Client: The target is profilin-1 from Caenorhabditis elegans, an actin-binding protein. Its surface mixes nonpolar side chains with polar and charged groups, so a binder has to make up for the water it displaces. How can a nanobody do that?

Target sequence: MSGWNAYIDTMTAAAPSIKRCAIVGAADGSVWARTEADNVFKASEEELKTFVALFNDVTQVPAKGADIEGVHYVVPRTEESLIFGKKENTGFFAVKTKSAVLIAVYEGPNEVAAQVRKAVESMQTYLNNAGY

Starting nanobody: QVQLQESGGGLVQPGGSLRLSCAASGFTFSTYDMYWVRQAPEKGLEWVSTISYSGSNTYYKDSVKGRFTVSRDNAKNTLYLQMNSLKPEDAAQYYCAKDYDILPGSFGEFDYRGQGTQVTVSS

Structure prediction before any mutation:
């Protein structure tokens, strides 16, 4: 778990408009690491289990949206391993690796969203290449 | 169209201070997170500091934390790095960047940067 916290630190430094983020198990939503302290990522176990299951068929997600941290997001776009949710000036990017789902909740304009997506996708590629 | 121009480098003694500036044009500066990176001779690029678009969140490489302060003036489209208590290991060419990949264990990739400004620290 201490090694997984370094990945949280790297993502927040790469995209500083990330407010909260987590790395969770793709099979069950178990939390491997998350932002803590003043920026605790506070999704429940039940919510995370439901959330990671969205990756079983991302094409169904835009019709119903997605919930994380008790917040409902409109999902204007998905890709095979990526879900983008939006609510007002906030949003999230979630990406799936072989073993995990990376979730980053951010606040800011569309230019910041693109930087958040780049940071999360870069970490996705890194973890996949490392076997996770 | 995107231009970043670093300035403010120079020669200082150990323990000295410098303030770097990065003038930005060709994009809406106030909506982008910004980064400082550096490159010492015969070494790869190294991330130094990150600041959010509004300036409210800042992050630093551990070896510079407490000595360097990143800031921005969105009205002037300018990014700053105040460097205090400079050490010989801080000597490098310093660049600002609009995008940067700081993945663990991999070489950083810049989408755009300027010419850089040289910081030399010698006794």
């Amino acid at each position: 778990m201490s090694g997984w916290n370094a990945y949280i630190d790297t993502m927040t430094a790469a995209a500083p408009s990330i407010k909260r983020c987590a790395i969770v198990g793709a099979a069950d939503g178990s939390v491997w690491a998350r932002t803590e302290a003043d920026n605790v990522f506070k999704a429940s176990e039940e919510e995370l289990k439901t959330f990671v299951a969205l990756f079983n068929d991302v094409t169904q997600v835009p019709a119903k949206g997605a919930d994380i941290e008790g917040v409902h997001y409109v999902v204007p776009r998905t890709e095979e391993s990526l879900i983008f949710g939006k609510k007002e000036n906030t949003g999230f990017f979630a990406v799936k690796t072989k073993s995990a789902v990376l979730i980053a909740v951010y606040e800011g304009p569309n230019e910041v969203a693109a930087q958040v997506r780049k940071a999360v996708e870069s970490m996705q590629t890194y973890l996949n290449n490392a076997g996770y | 169209q995107v231009q970043l121009q670093e300035s403010g480098g120079g020669l200082v003694q150990p323990g000295g201070s410098l303030r770097l500036s990065c003038a930005a044009s060709g994009f809406t500066f106030s909506t982008y997170d910004m980064y400082w990176v550096r490159q010492a001779p015969e070494k790869g690029l190294e991330w130094v500091s990150t600041i959010s678009y509004s300036g409210s969140n800042t992050y630093y490489k551990d070896s510079v934390k407490g000595r360097f302060t990143v800031s921005r003036d969105n009205a002037k489209n300018t990014l700053y790095l105040q460097m205090n208590s400079l050490k010989p290991e801080d000597a490098a060419q310093y660049y600002c960047a609009k995008d940067y990949d700081i993945l663990p264990g991999s070489f950083g990739e810049f989408d755009y940067r300027g010419q850089g400004t040289q910081v030399t620290v010698s006794s």

Consultant: The structures and binding effects discussed here all come from prediction, and none is measured. Numbering runs sequentially along each chain, without an antibody scheme. The starting nanobody has no reliable placement on the target, and it is the working design until another outperforms it.

Client: What about T to Y at position 50 and Y to N at position 59, both in the binder's CDR2 loop?

Consultant: The design fares just as poorly in silico. Adding an aromatic ring at one position and removing it at another leaves the placement unresolved, so there are no contacts to interpret. Neither mutation is kept.

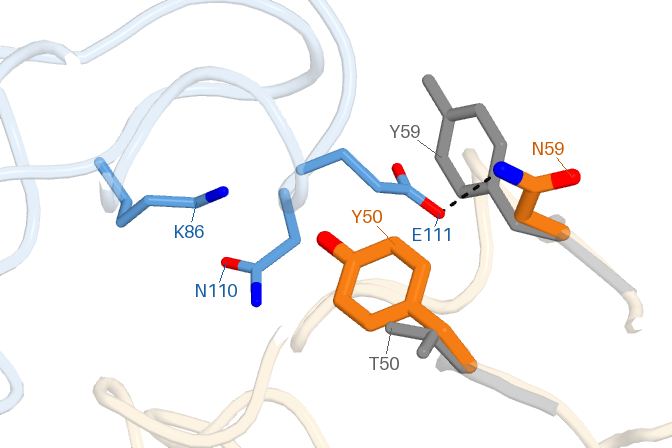
T to Y at position 50 and Y to N at 59, with the old binder laid onto the new pose, showing old side chains in gray, new ones in orange and target K86, N110 and E111 in blue. Dashes in these pictures mark polar contacts in a single prediction; the description keeps to bonds found in a majority of the models.

Client: And D to W at position 99 with S to Y at position 106, in CDR3?

Consultant: That outperforms the start by a wide margin in silico and becomes the working design. The binder now has a defined pose, with W99 against target A114, Q115 and K118, and Y106 against target Y126. Large rings can cover a helix face, including the hydrocarbon stretches of glutamine and lysine, which may explain the gain. The mutations arrive together, so neither gets sole credit.

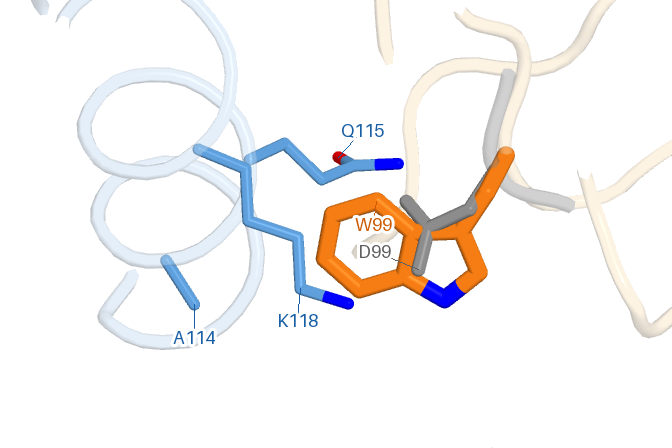
D to W at position 99, with target A114, Q115 and K118.

Client: What happens with W to D at position 99, P to T at 104 and Y to K at 106?

Consultant: It probably underperforms in silico, and the working design stays. Charged residues replace the rings that lie on the target helix, while binder P104 has no consistent contact to lose. The pose becomes uncertain, plausibly because that aromatic packing is gone.

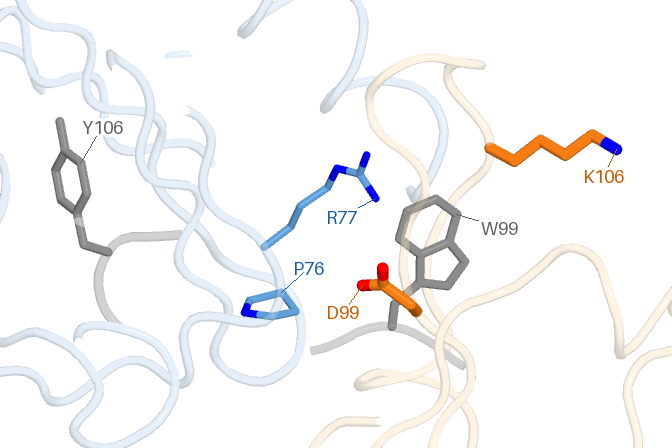
W to D at position 99 and Y to K at 106, with the old binder overlaid on the new pose beside target P76 and R77.

Client: Suppose it is W to A at position 99, P to T at 104 and Y to S at 106.

Consultant: This design underperforms heavily in silico and is dropped. Alanine and serine offer little surface to replace the rings beside target Q115, K118 and Y126, and no dependable pose remains. Added charge is therefore not needed for a loss, though the three effects cannot be separated here.

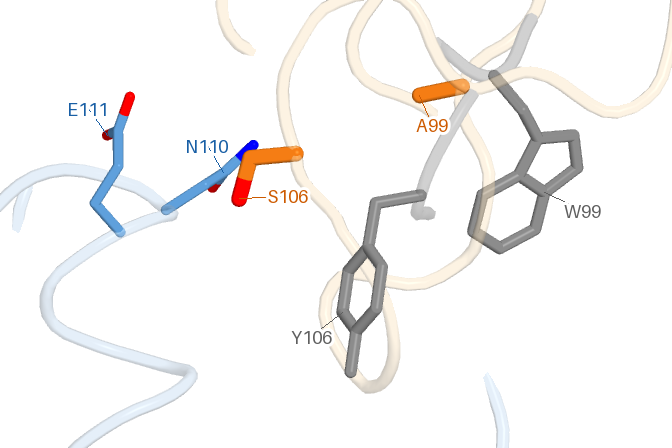
W to A at position 99 and Y to S at 106, with the old binder overlaid on the new pose beside target N110 and E111.

Client: How does D to H at position 101 do alone?

Consultant: It underperforms in silico, so D101 stays. This CDR3 aspartate only grazes target S122, yet with histidine the binder has no clear placement. The ring may be too bulky there, but such a light contact does not settle the cause.

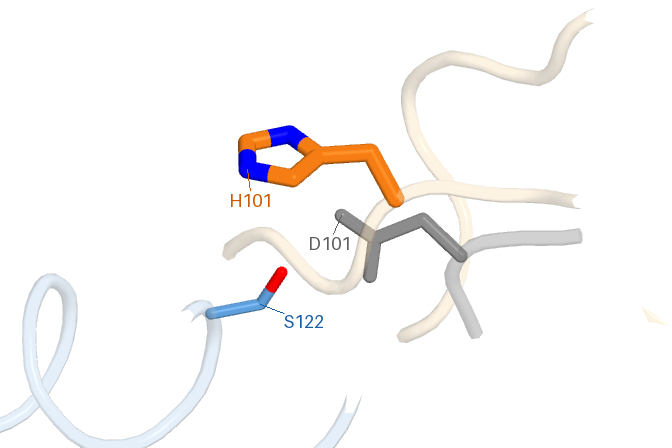
D to H at position 101, with target S122.

Client: What about W to D at position 99, P to T at 104 and Y to P at 106?

Consultant: In silico, it underperforms by a large margin and is not kept. The aromatic contacts with the target helix disappear along with any trustworthy pose. Proline also restricts the backbone, but losing the rings may be explanation enough.

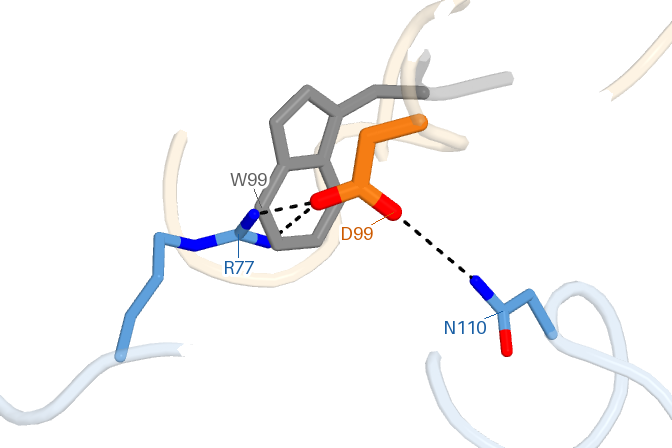
W to D at position 99, with the old binder overlaid on the new pose beside target R77 and N110.

Client: And P to T at position 104 by itself?

Consultant: It strongly outperforms the working design in silico and replaces it. Where proline has no consistent contact, threonine just brushes target S122. The interface also shifts: binder Y32 gains packing against target Q115, while binder D33, Y35 and I102 lose theirs against target Q115, A14 and T10, respectively.

The new touch seems too light to explain the gain, so releasing proline's constraint may let CDR3 settle better. The earlier designs carrying this mutation likely suffer from their changes at 99 and 106, which shows how a useful mutation can be hidden by its companions.

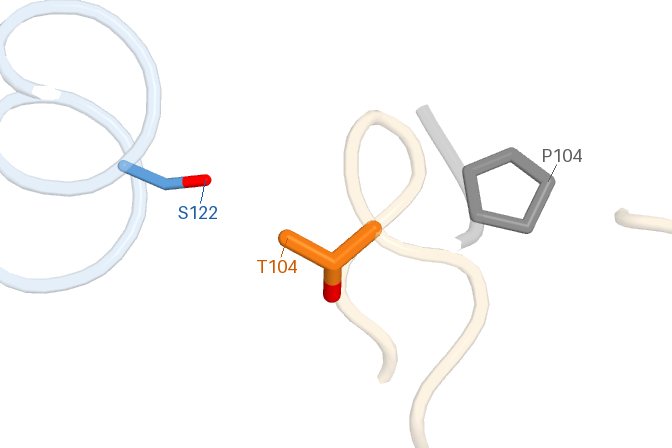
P to T at position 104, with target S122.

Client: Take T to R at position 31, S to Q at 52, N to M at 57 and L to W at 103, spanning all three loops.

Consultant: The combination greatly underperforms in silico and is set aside. In the working design, T31 lies against target P109 and E111, S52 and N57 rest on target P16, and N57 hydrogen-bonds to that proline's backbone. Binder L103 sits among target T10, S122, M123 and Y126. Every replacement is larger, so crowding may be why the placement becomes unreliable, but no single mutation can be blamed.

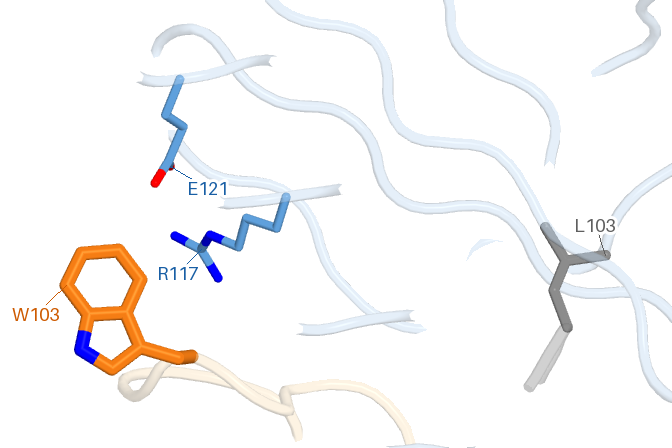
L to W at position 103, with the old binder overlaid on the new pose beside target R117 and E121.

Client: What of N to W at position 57, W to A at 99, D to L at 101 and I to M at 102?

Consultant: It also underperforms severely in silico, and nothing carries forward. Binder N57 and D101 supply hydrogen bonds to the target's P16 backbone and S122. Binder W99 covers target Q115, K118 and A119, and I102 meets target A13 and A14. Changing them all leaves no credible pose, presumably because polar pairing and nonpolar fit are disturbed together.

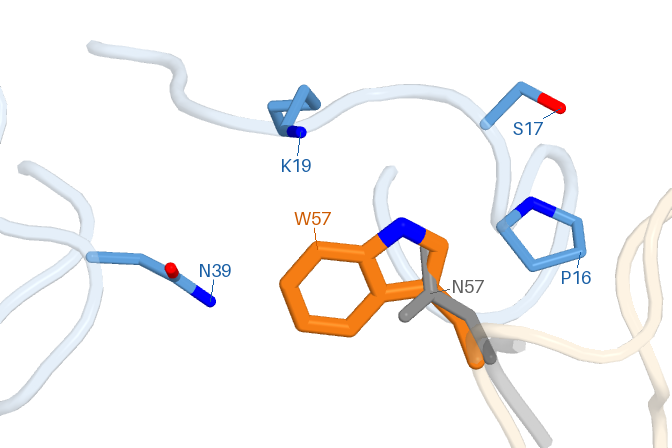
N to W at position 57, with target P16, S17, K19 and N39.

Client: Consider S to T at position 54, D to N at 101, L to F at 103, Y to S at 106 and Y to S at 112.

Consultant: This outperforms in silico, and all five mutations enter the working design. Binder N101 keeps the hydrogen bond to target S122. F103 touches target T10, S122 and M123 as leucine does, but not Y126. Binder positions 54, 106 and 112 have no persistent contact before or after, so Y106 has already left target Y126 by this stage. The contacts do not reveal the source of the gain.

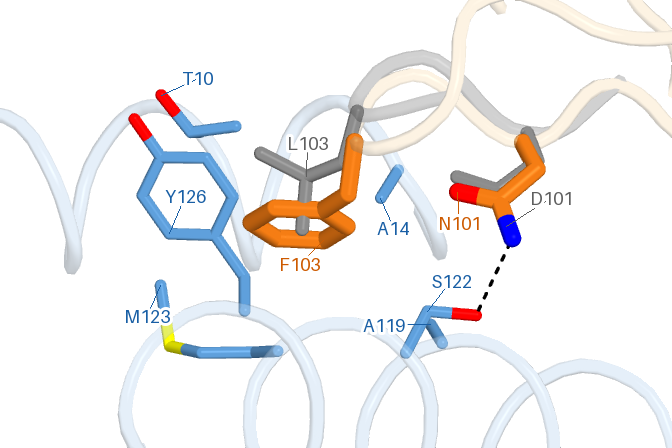
L to F at position 103 and D to N at 101, with target T10, A14, A119, S122, M123 and Y126.

Client: What does D to H at position 33, in CDR1, do?

Consultant: It underperforms in silico, so aspartate remains. Binder D33 rests on target P16 and hydrogen-bonds to S17 and its backbone, while its own backbone bonds to target Q115. Histidine keeps these and adds packing against target A15, S17, V112 and Q115. However, binder Y53 loses target G108, and binder N57 loses both its packing and its hydrogen bond at target P16. The larger ring seems to gain local contact at the expense of CDR2.

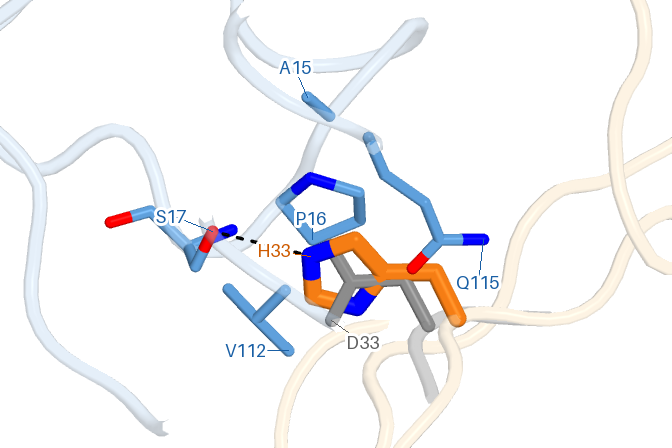
D to H at position 33, with target A15, P16, S17, V112 and Q115.

Client: And Y to L at position 100, N to D at 101 and F to L at 103?

Consultant: That design underperforms sharply in silico and is discarded. Neither residue at binder position 100 has a stable target contact, D101 still bonds to target S122, and L103 regains target Y126. Farther off, binder D33 loses its bond to the target's S17 backbone and W99 loses target A119, although binder D33, Y35 and T50 gain packing on target Q115, A14 and A13. This suggests an indirect effect on how the loops sit.

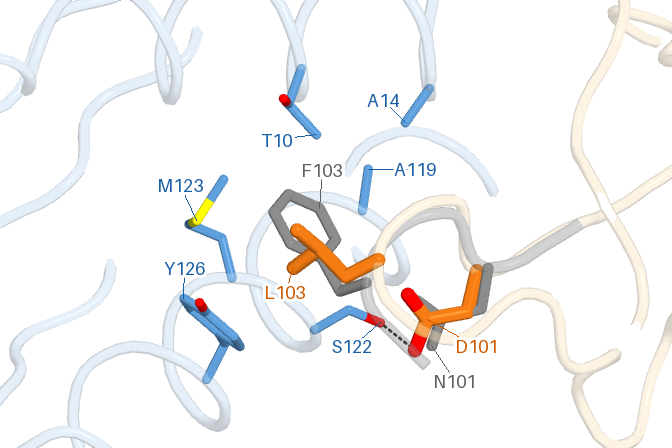
F to L at position 103 and N to D at 101, with target T10, A14, A119, S122, M123 and Y126.

Client: What if N to D at position 101 and F to L at 103 come with T to S at 28?

Consultant: The result is about level in silico, and the working design is unchanged. Binder position 28, in CDR1, has no lasting contact either way. The bond to target S122 persists, and L103 again reaches target Y126. The changes at 101 and 103 thus look tolerable as a pair, which points to losing Y100 as the likely cause of the previous drop. That tyrosine may support the shape of CDR3.

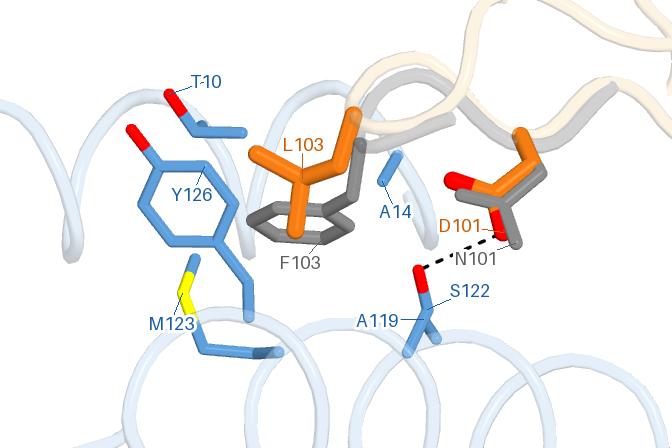
N to D at position 101 and F to L at 103, beside target T10, A14, A119, S122, M123 and Y126.

Client: How about D to V at position 33?

Consultant: Valine underperforms by a wide margin in silico, and D33 stays. It retains the contact with target P16 and the backbone bond to target Q115, but its nonpolar side chain cannot hydrogen-bond to target S17. Binder T50 gains packing on target A13, while S52 loses target P16, Y53 loses target G108 and N57 loses its bond to the target's P16 backbone. With the histidine result, this suggests that both polarity and shape matter here.

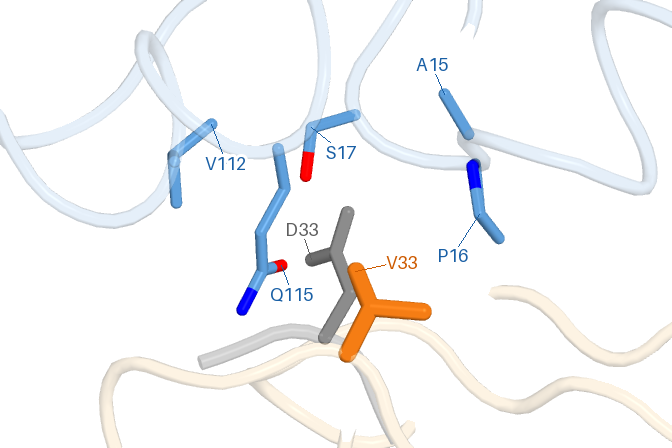
D to V at position 33, with target A15, P16, S17, V112 and Q115.

Client: Which design comes out best overall?

Consultant: The current working design, which far outperforms the start in silico and has a confidently predicted interface. It carries S to T at position 54, D to W at 99, D to N at 101, L to F at 103, P to T at 104 and Y to S at 112. Position 106 is serine again.

Final sequence: QVQLQESGGGLVQPGGSLRLSCAASGFTFSTYDMYWVRQAPEKGLEWVSTISYTGSNTYYKDSVKGRFTVSRDNAKNTLYLQMNSLKPEDAAQYYCAKWYNIFTGSFGEFDSRGQGTQVTVSS

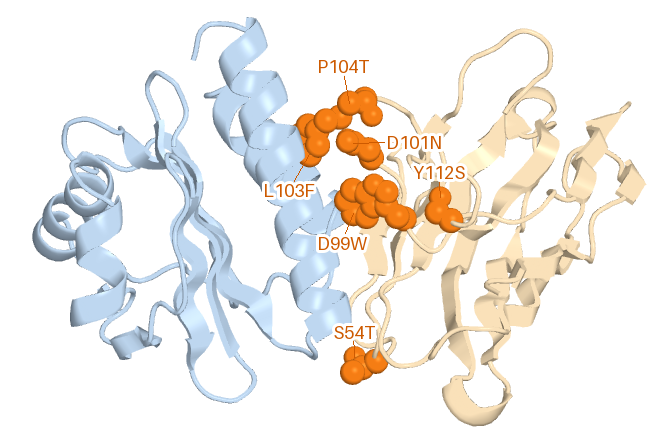
The whole final complex, with the target in pale blue, the binder in pale orange and side chains that differ from the start as orange spheres.

Client: So what does this target want from a binder?

Consultant: The predictions favor nonpolar CDR3 side chains on the target's helices: W99 over target Q115, K118 and A119, I102 on target T10, A13 and A14, and F or L at 103 near target M123. They also favor compact hydrogen-bonding residues, with N or D at 101 for target S122 and D33 for target S17. Binder Y35, T50 and N57 bond to the target backbone at A14, A13 and P16, while binder T31, Y32 and Y53 cover the target's stretch from G108 to Q115.

Loop shape appears to matter too, favoring threonine over proline at binder position 104 and, probably, tyrosine at 100. The predictions argue against histidine or valine at 33, histidine at 101, and combinations that remove W99 or enlarge several contact residues at once.